The target is a DUF2249 domain-containing protein from Pseudomonadota: MGVEPKRWRDAQGEHIDVRGLPPPQPLVAILRLVHEVQDDDGVVIVHHDRDPLLLYPQLAEIGWRAERLEADADTVLLRLERDP

The starting binder is a nanobody: QVQLQESGGGLVQAGGSLRLSCAASGFTSGIIFIGWYRQAPGKEREFVAAIYSGDLKEYADSVKGRFTISRDNAKNTVYLQMNSLKPEDTAVYYCAAVVLVGRSSYDYWGQGTQVTVSS

The two are predicted to dock like this:
Amino acid sequence: MGVEPKRWRDAQGEHIDVRGLPPPQPLVAILRLVHEVQDDDGVVIVHHDRDPLLLYPQLAEIGWRAERLEADADTVLLRLERDP
Amino acid sequence: QVQLQESGGGLVQAGGSLRLSCAASGFTSGIIFIGWYRQAPGKEREFVAAIYSGDLKEYADSVKGRFTISRDNAKNTVYLQMNSLKPEDTAVYYCAAVVLVGRSSYDYWGQGTQVTVSS
Repeated sequence: MGVEPKRWRDAQGEHIDVRGLPPPQPLVAILRLVHEVQDDDGVVIVHHDRDPLLLYPQLAEIGWRAERLEADADTVLLRLERDP
Repeated sequence: QVQLQESGGGLVQAGGSLRLSCAASGFTSGIIFIGWYRQAPGKEREFVAAIYSGDLKEYADSVKGRFTISRDNAKNTVYLQMNSLKPEDTAVYYCAAVVLVGRSSYDYWGQGTQVTVSS
């Protein structure tokens, strides 16, 4: 649904940048990526321009959690991983 | 086979109301998003409204307060109640869904239903 956001992988995990995308694109794209992760210890790093309040209950339903990381004032940076 | 079928489009005067339906069939589980987009001639398709799992709802700014999305799980049907319609709401309205199955995700679209709002 909509434009594919920028993605890349590094030592921290699989990154997805949804900044500047209108609803529903950020939520759908993040959940799609989270679902694609095959490794039990896989990590998704989300770059967002606001706190995505609708994301958190969706993650909980599929056994994932989010941790807010330190970032610049105009970025919400989240580390997503499966619950233990 | 997964299918989305829209209905309820038509011609209505400005200020009027219309209710769209999206009947979903062939889905078993894993729907993370079901909702509505619209596309006017010469314009890009734009988001209108959606229901996520857990009955969380989201609306485009242009329709907030006028449109209401709802779901009837017994009928596997999503509705878009459109009130206070304006000529700029004229578009083909598409039902869309994102479904997660196994480790894959799938996008589904209906064929669309025309809504025309006359002044």

The site spans the target's helical residues from Leu27 to Glu36 and from Leu54 to Glu61, plus loop residues Met1, Pro23, Pro24 and Gln38. Numbering runs sequentially along each chain and follows no antibody scheme. All structures and binding outcomes here are predictions, unsupported by experiment. Each design mutates the template, meaning the best binder so far.

What happens when CDR3 carries the mutation Gly102 to Gln? The prediction is about the same, so glycine stays. Either residue hydrogen-bonds to target His35 through its backbone, which needs no particular side chain.

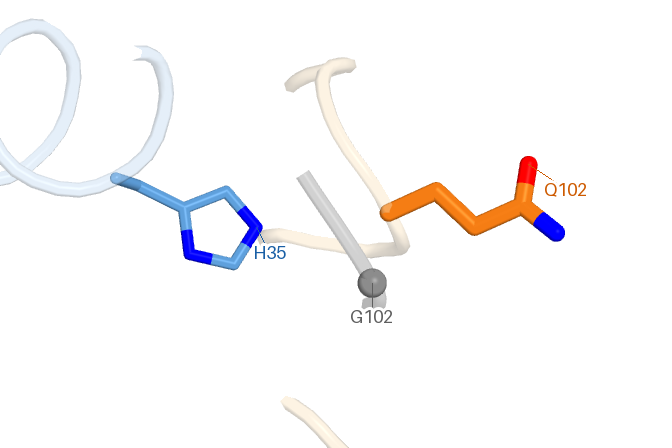
Gly102 to Gln beside target His35, with the old residue gray, the new one orange and the target blue. Each close-up shows one of several predicted models, with close polar atoms joined by dashes; the text goes by what most predictions agree on, which may be fewer bonds.

How does Glu58 to Ala in CDR2 fare? It comes out behind in the prediction. Glutamate rests against target Pro23 and Leu54, which alanine may be too short to reach, though the mutant cannot be placed reliably.

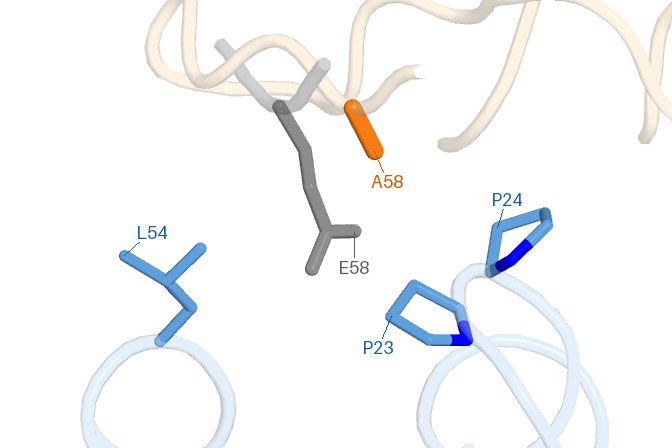
Glu58 to Ala, with target Pro23, Pro24 and Leu54.

Does Ser104 to Asn in CDR3 matter? It is predicted to be harmless but offers no gain, so the template stands. Both small polar residues only graze target His35.

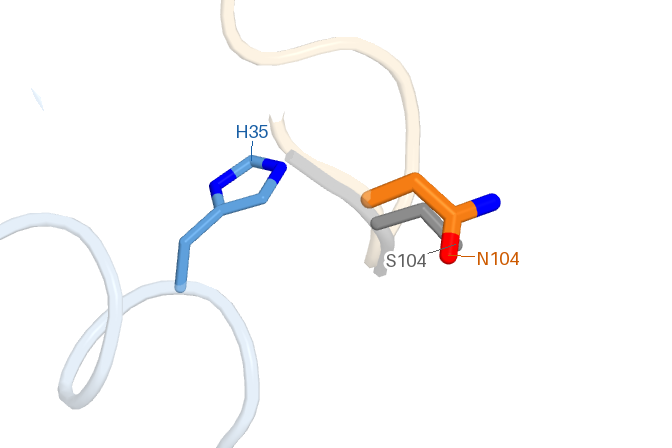
Ser104 to Asn, with target His35.

What does Leu100 to Phe do in CDR3? It gives a better predicted binder, which becomes the template. Leucine lies against target His35, and the broader ring also reaches target Arg32. That may outweigh losing the contact between binder Val98 and target Val28, along with binder Gly102's hydrogen bond.

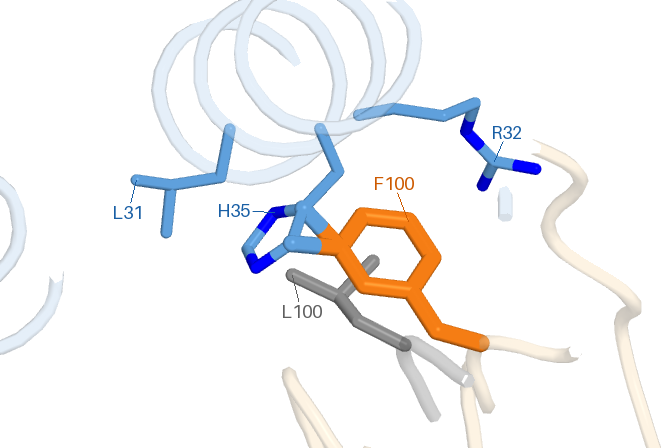
Leu100 to Phe, with target Leu31, Arg32 and His35.

And Asp107 to Asn, also in CDR3? This design is inferior by the score. Aspartate forms a salt bridge with target Arg32 and a hydrogen bond to the backbone of target Met1. The neutral amide keeps neither, though it still touches Met1 and hydrogen-bonds to Arg32. Since the shapes are similar, charge probably matters.

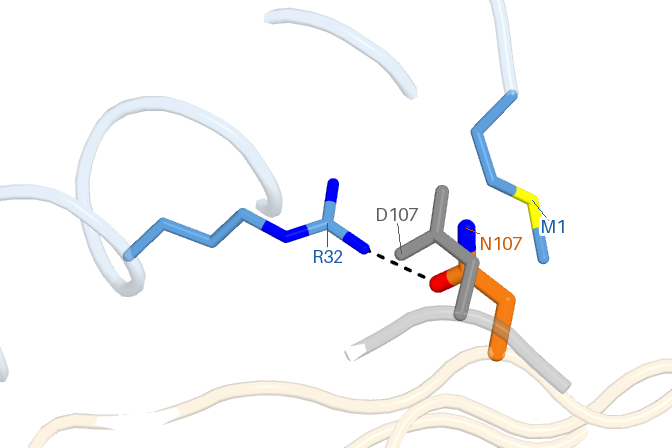
Asp107 to Asn, with target Met1 and Arg32.

What if Gly54 to Gln in CDR2 accompanies Phe100 to Leu? The prediction is roughly level, and neither is kept. Glycine hardly reaches target Glu61, whereas glutamine meets target Pro57 and hydrogen-bonds to its backbone. This may offset leucine's missing contact with target Arg32 and the loss of binder Ser53's backbone bond to target Gln58.

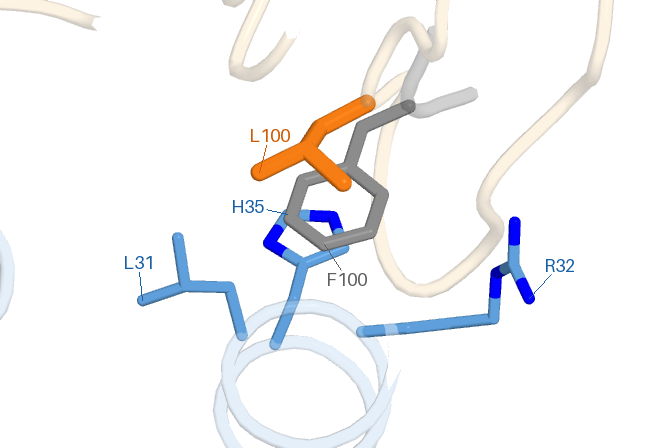
Phe100 to Leu, with target Leu31, Arg32 and His35.

How does Tyr52 to Leu in CDR2 compare? It is far less likely to bind, by the model. Tyrosine spans target Leu27 and Gln58, while leucine reaches only the former, and binder Leu56 loses target Pro57. The ring may help seat the whole loop.

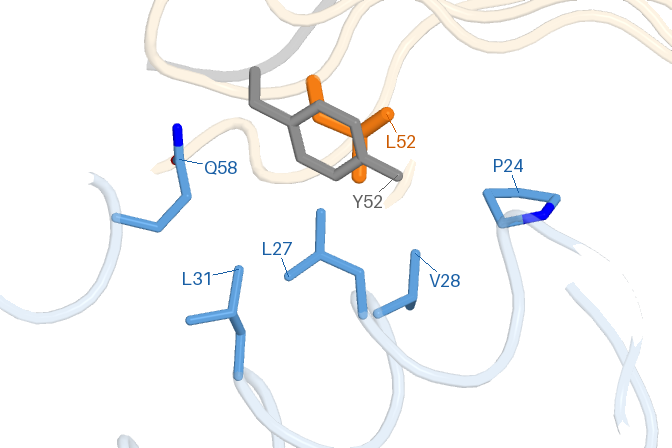
Tyr52 to Leu, with target Pro24, Leu27, Val28, Leu31 and Gln58.

What follows from Phe33 to Met in CDR1? The design comes out ahead in the prediction and becomes the template, retaining Phe100. Both side chains contact target Pro24 and Val28, but binder Val98 now regains Val28 too. Flexible methionine may fit this nonpolar patch while leaving its neighbor more room.

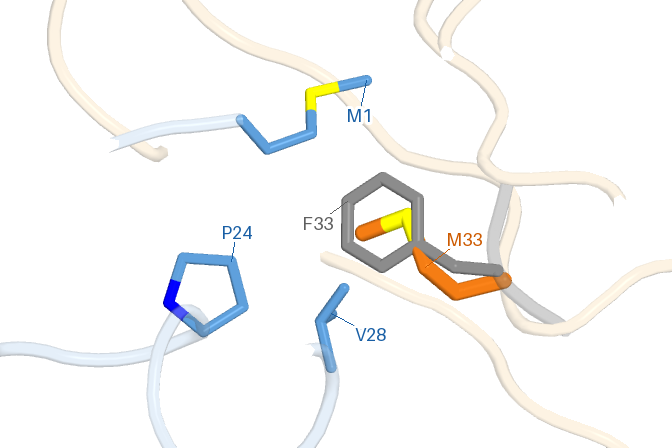
Phe33 to Met, with target Met1, Pro24 and Val28.

What about Met33 to Arg? This is a far poorer predicted binder, with no dependable modelled position. Methionine covers target Pro24 and Val28, which presumably offer nothing to compensate for burying a charge.

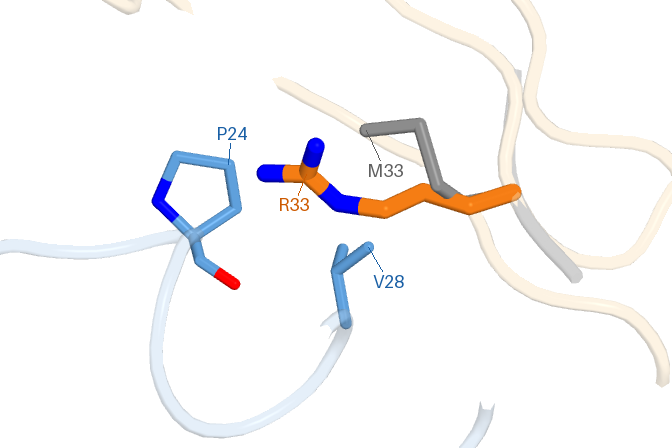
Met33 to Arg laid onto the template's pose, with target Pro24 and Val28.

Where does Tyr52 to Val land? It falls behind in the prediction. Valine keeps target Leu27 and trades target Gln58 for Val28. New contacts appear elsewhere, including a hydrogen bond from binder Ser105 to target Glu36, but binder Met33 loses target Pro24, binder Ser53 its backbone bond and binder Leu56 target Pro57. Again, a smaller residue seems to unsettle CDR2.

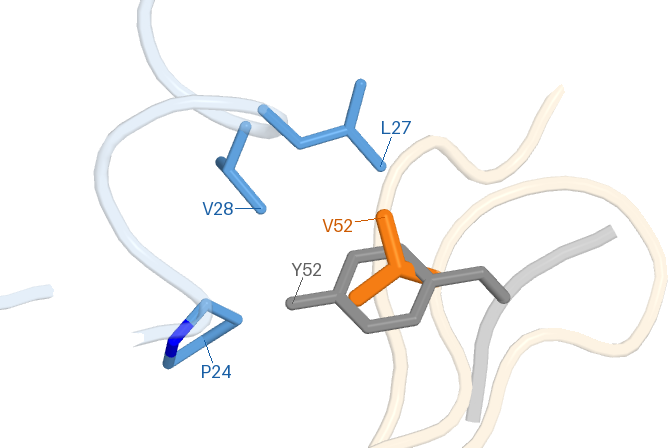
Tyr52 to Val, with the template laid onto the new pose beside target Pro24, Leu27 and Val28.

How do Tyr52 to Ser and, in CDR3, Val98 to Lys work together? The pair is predicted to be very harmful, and its placement is uncertain. Serine lacks the ring that meets target Leu27 and Gln58. Lysine puts a positive charge where valine touches target Met1, Val28 and the positive Arg32. Either could be responsible.

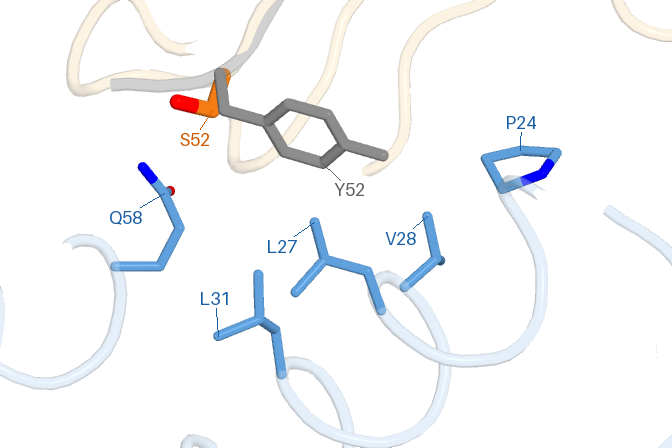
Tyr52 to Ser laid onto the template's pose, with target Pro24, Leu27, Val28, Leu31 and Gln58.

What is the effect of Ser105 to Trp in CDR3? The design is far inferior by the score. Serine's hydrogen bond to target Arg32 gives way to packing against target Val28, Leu31 and Arg32. The bulky ring apparently displaces its neighbors: binder Ile32 loses target Leu31, binder Val98 loses target Val28, and binder Asp107 loses its salt bridge.

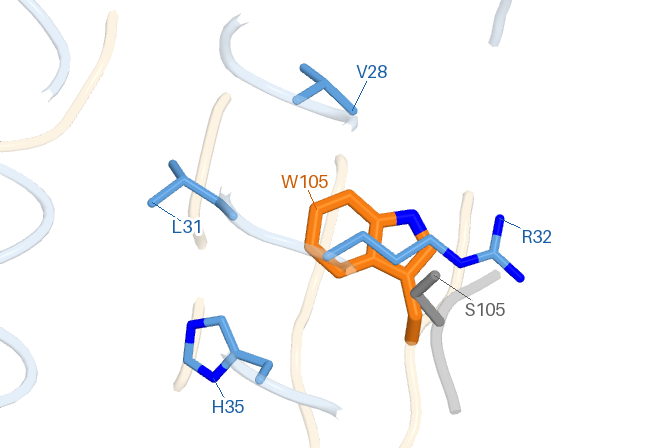
Ser105 to Trp, with target Val28, Leu31, Arg32 and His35.

And Ser105 to Asp combined with Tyr106 to Ala? Binding is much less likely, by the model. Despite its complementary charge, aspartate only brushes target Arg32, where serine makes a hydrogen bond, and binder Ala96 loses target Met1. Binder position 106 scarcely meets Arg32 either way, though tyrosine might support the loop. The two effects cannot be separated.

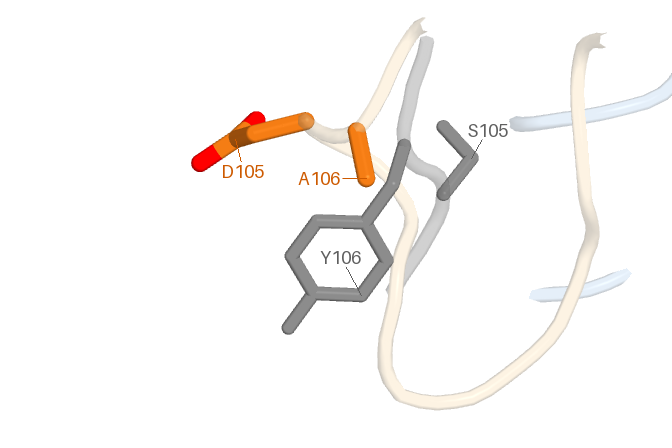
Ser105 to Asp and Tyr106 to Ala, with the template laid onto the new pose.

Does Ala96 to Met in CDR3 make a difference? The prediction hardly moves, and alanine stays. Target Met1 loses contact with this position and with binder Tyr37 and Val98, as well as its hydrogen bond to binder Asp107. Binder Tyr52 gains target Leu31, but the contacts do not clearly explain the tie.

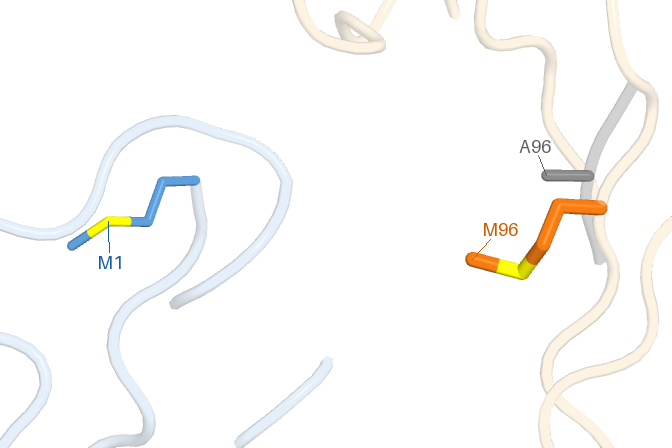
Ala96 to Met, with target Met1.

What comes of Ile32 to Ala in CDR1 with Asp107 to Gln? The result is a poorer predicted binder. Alanine gives up isoleucine's packing against target Leu31, Arg32 and His35, while glutamine loses the salt bridge and the hold on target Met1. Both losses plausibly contribute.

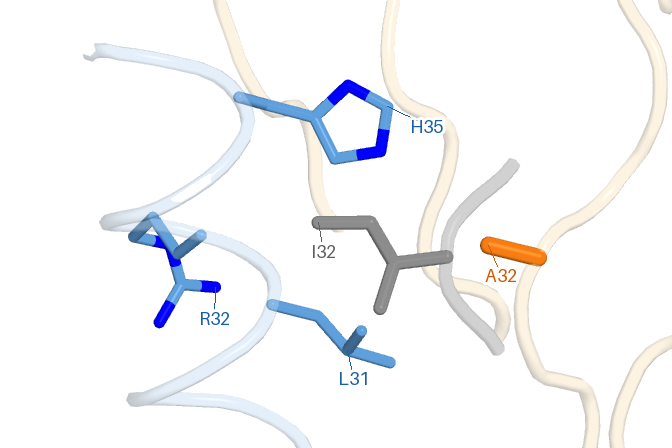
Ile32 to Ala, with target Leu31, Arg32 and His35.

How does Val98 to Asp perform? It is predicted to be harmful. Aspartate keeps target Val28 and gains a salt bridge with target Arg32, but loses target Met1, as do binder Tyr37 and Ala96. Placing a charge among nonpolar neighbors may cost more than the bridge returns.

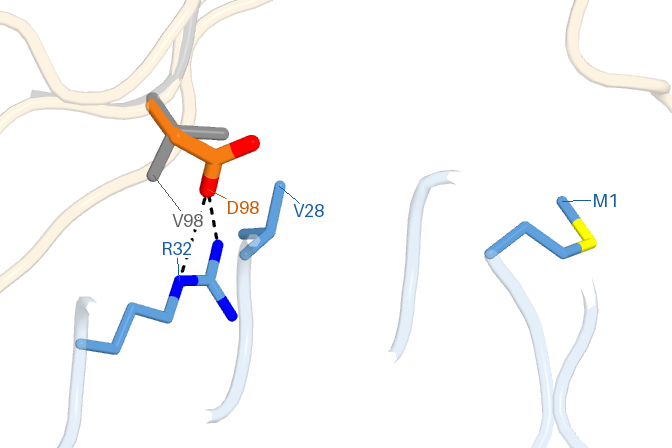
Val98 to Asp, with target Met1, Val28 and Arg32.

What happens with Lys57 to Thr in CDR2 plus Phe100 to Thr? This design is superior by the score and becomes the template. Binder position 57 still only skims target Leu54, position 100 still rests on target His35, and binder Ser53 loses a hydrogen bond to target Gln58. These contacts do not explain the gain, and neither mutation can take sole credit.

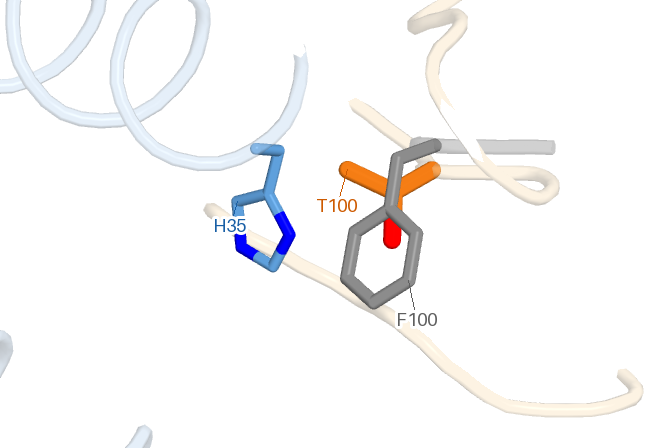
Phe100 to Thr, with target His35.

What does Ala96 to Leu change? The prediction stays about level, so alanine remains. Like methionine, leucine loses target Met1 and loosens the hold of binder Val98 and Asp107 on it. Binder Arg103 also loses target Gln38, while binder Tyr52 regains target Gln58, perhaps compensating.

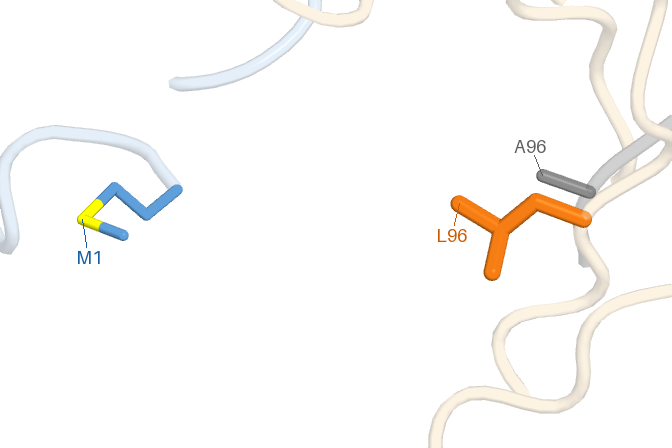
Ala96 to Leu, with target Met1.

The best design overall carries Phe33 to Met, Lys57 to Thr and Leu100 to Thr. It is a far better predicted binder than the start, with a confidently modelled interface.

Its sequence is: QVQLQESGGGLVQAGGSLRLSCAASGFTSGIIMIGWYRQAPGKEREFVAAIYSGDLTEYADSVKGRFTISRDNAKNTVYLQMNSLKPEDTAVYYCAAVVTVGRSSYDYWGQGTQVTVSS

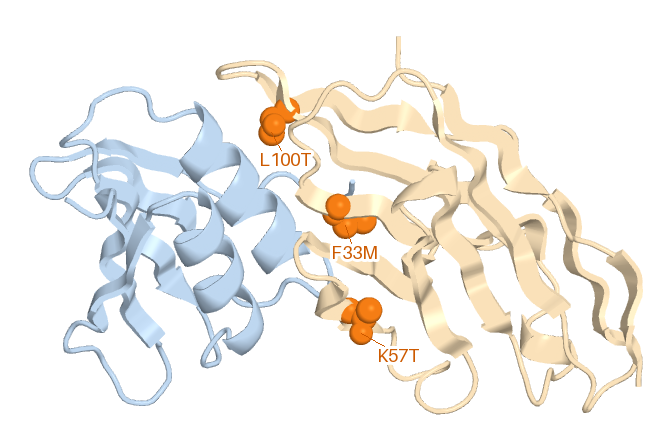
The final complex, with the target pale blue, the binder pale orange and binder Met33, Thr57 and Thr100 as orange spheres.

For this target, the predictions favor well-fitted nonpolar packing: binder Met33 on target Val28, binder Ile32 by target Leu31, and binder Val98 among target Met1, Val28 and Arg32. In CDR2 they favor aromatic Tyr52 against target Leu27 and the reach of Glu58 toward target Leu54, with Ser53 hydrogen-bonding to target Gln58 and Glu61. Target Arg32 is best served by the binder's small, polar Ser105 and negative Asp107. Beside target His35, binder position 100 does well as phenylalanine or, together with Thr57, as threonine. Binder positions 96, 102 and 104 tolerate the substitutions tried without gain.

The predictions disfavor charge at binder positions 33 and 98, smaller residues at 52 and 58, a neutral residue at 107 and bulk at 105, even when the replacement makes new contacts of its own.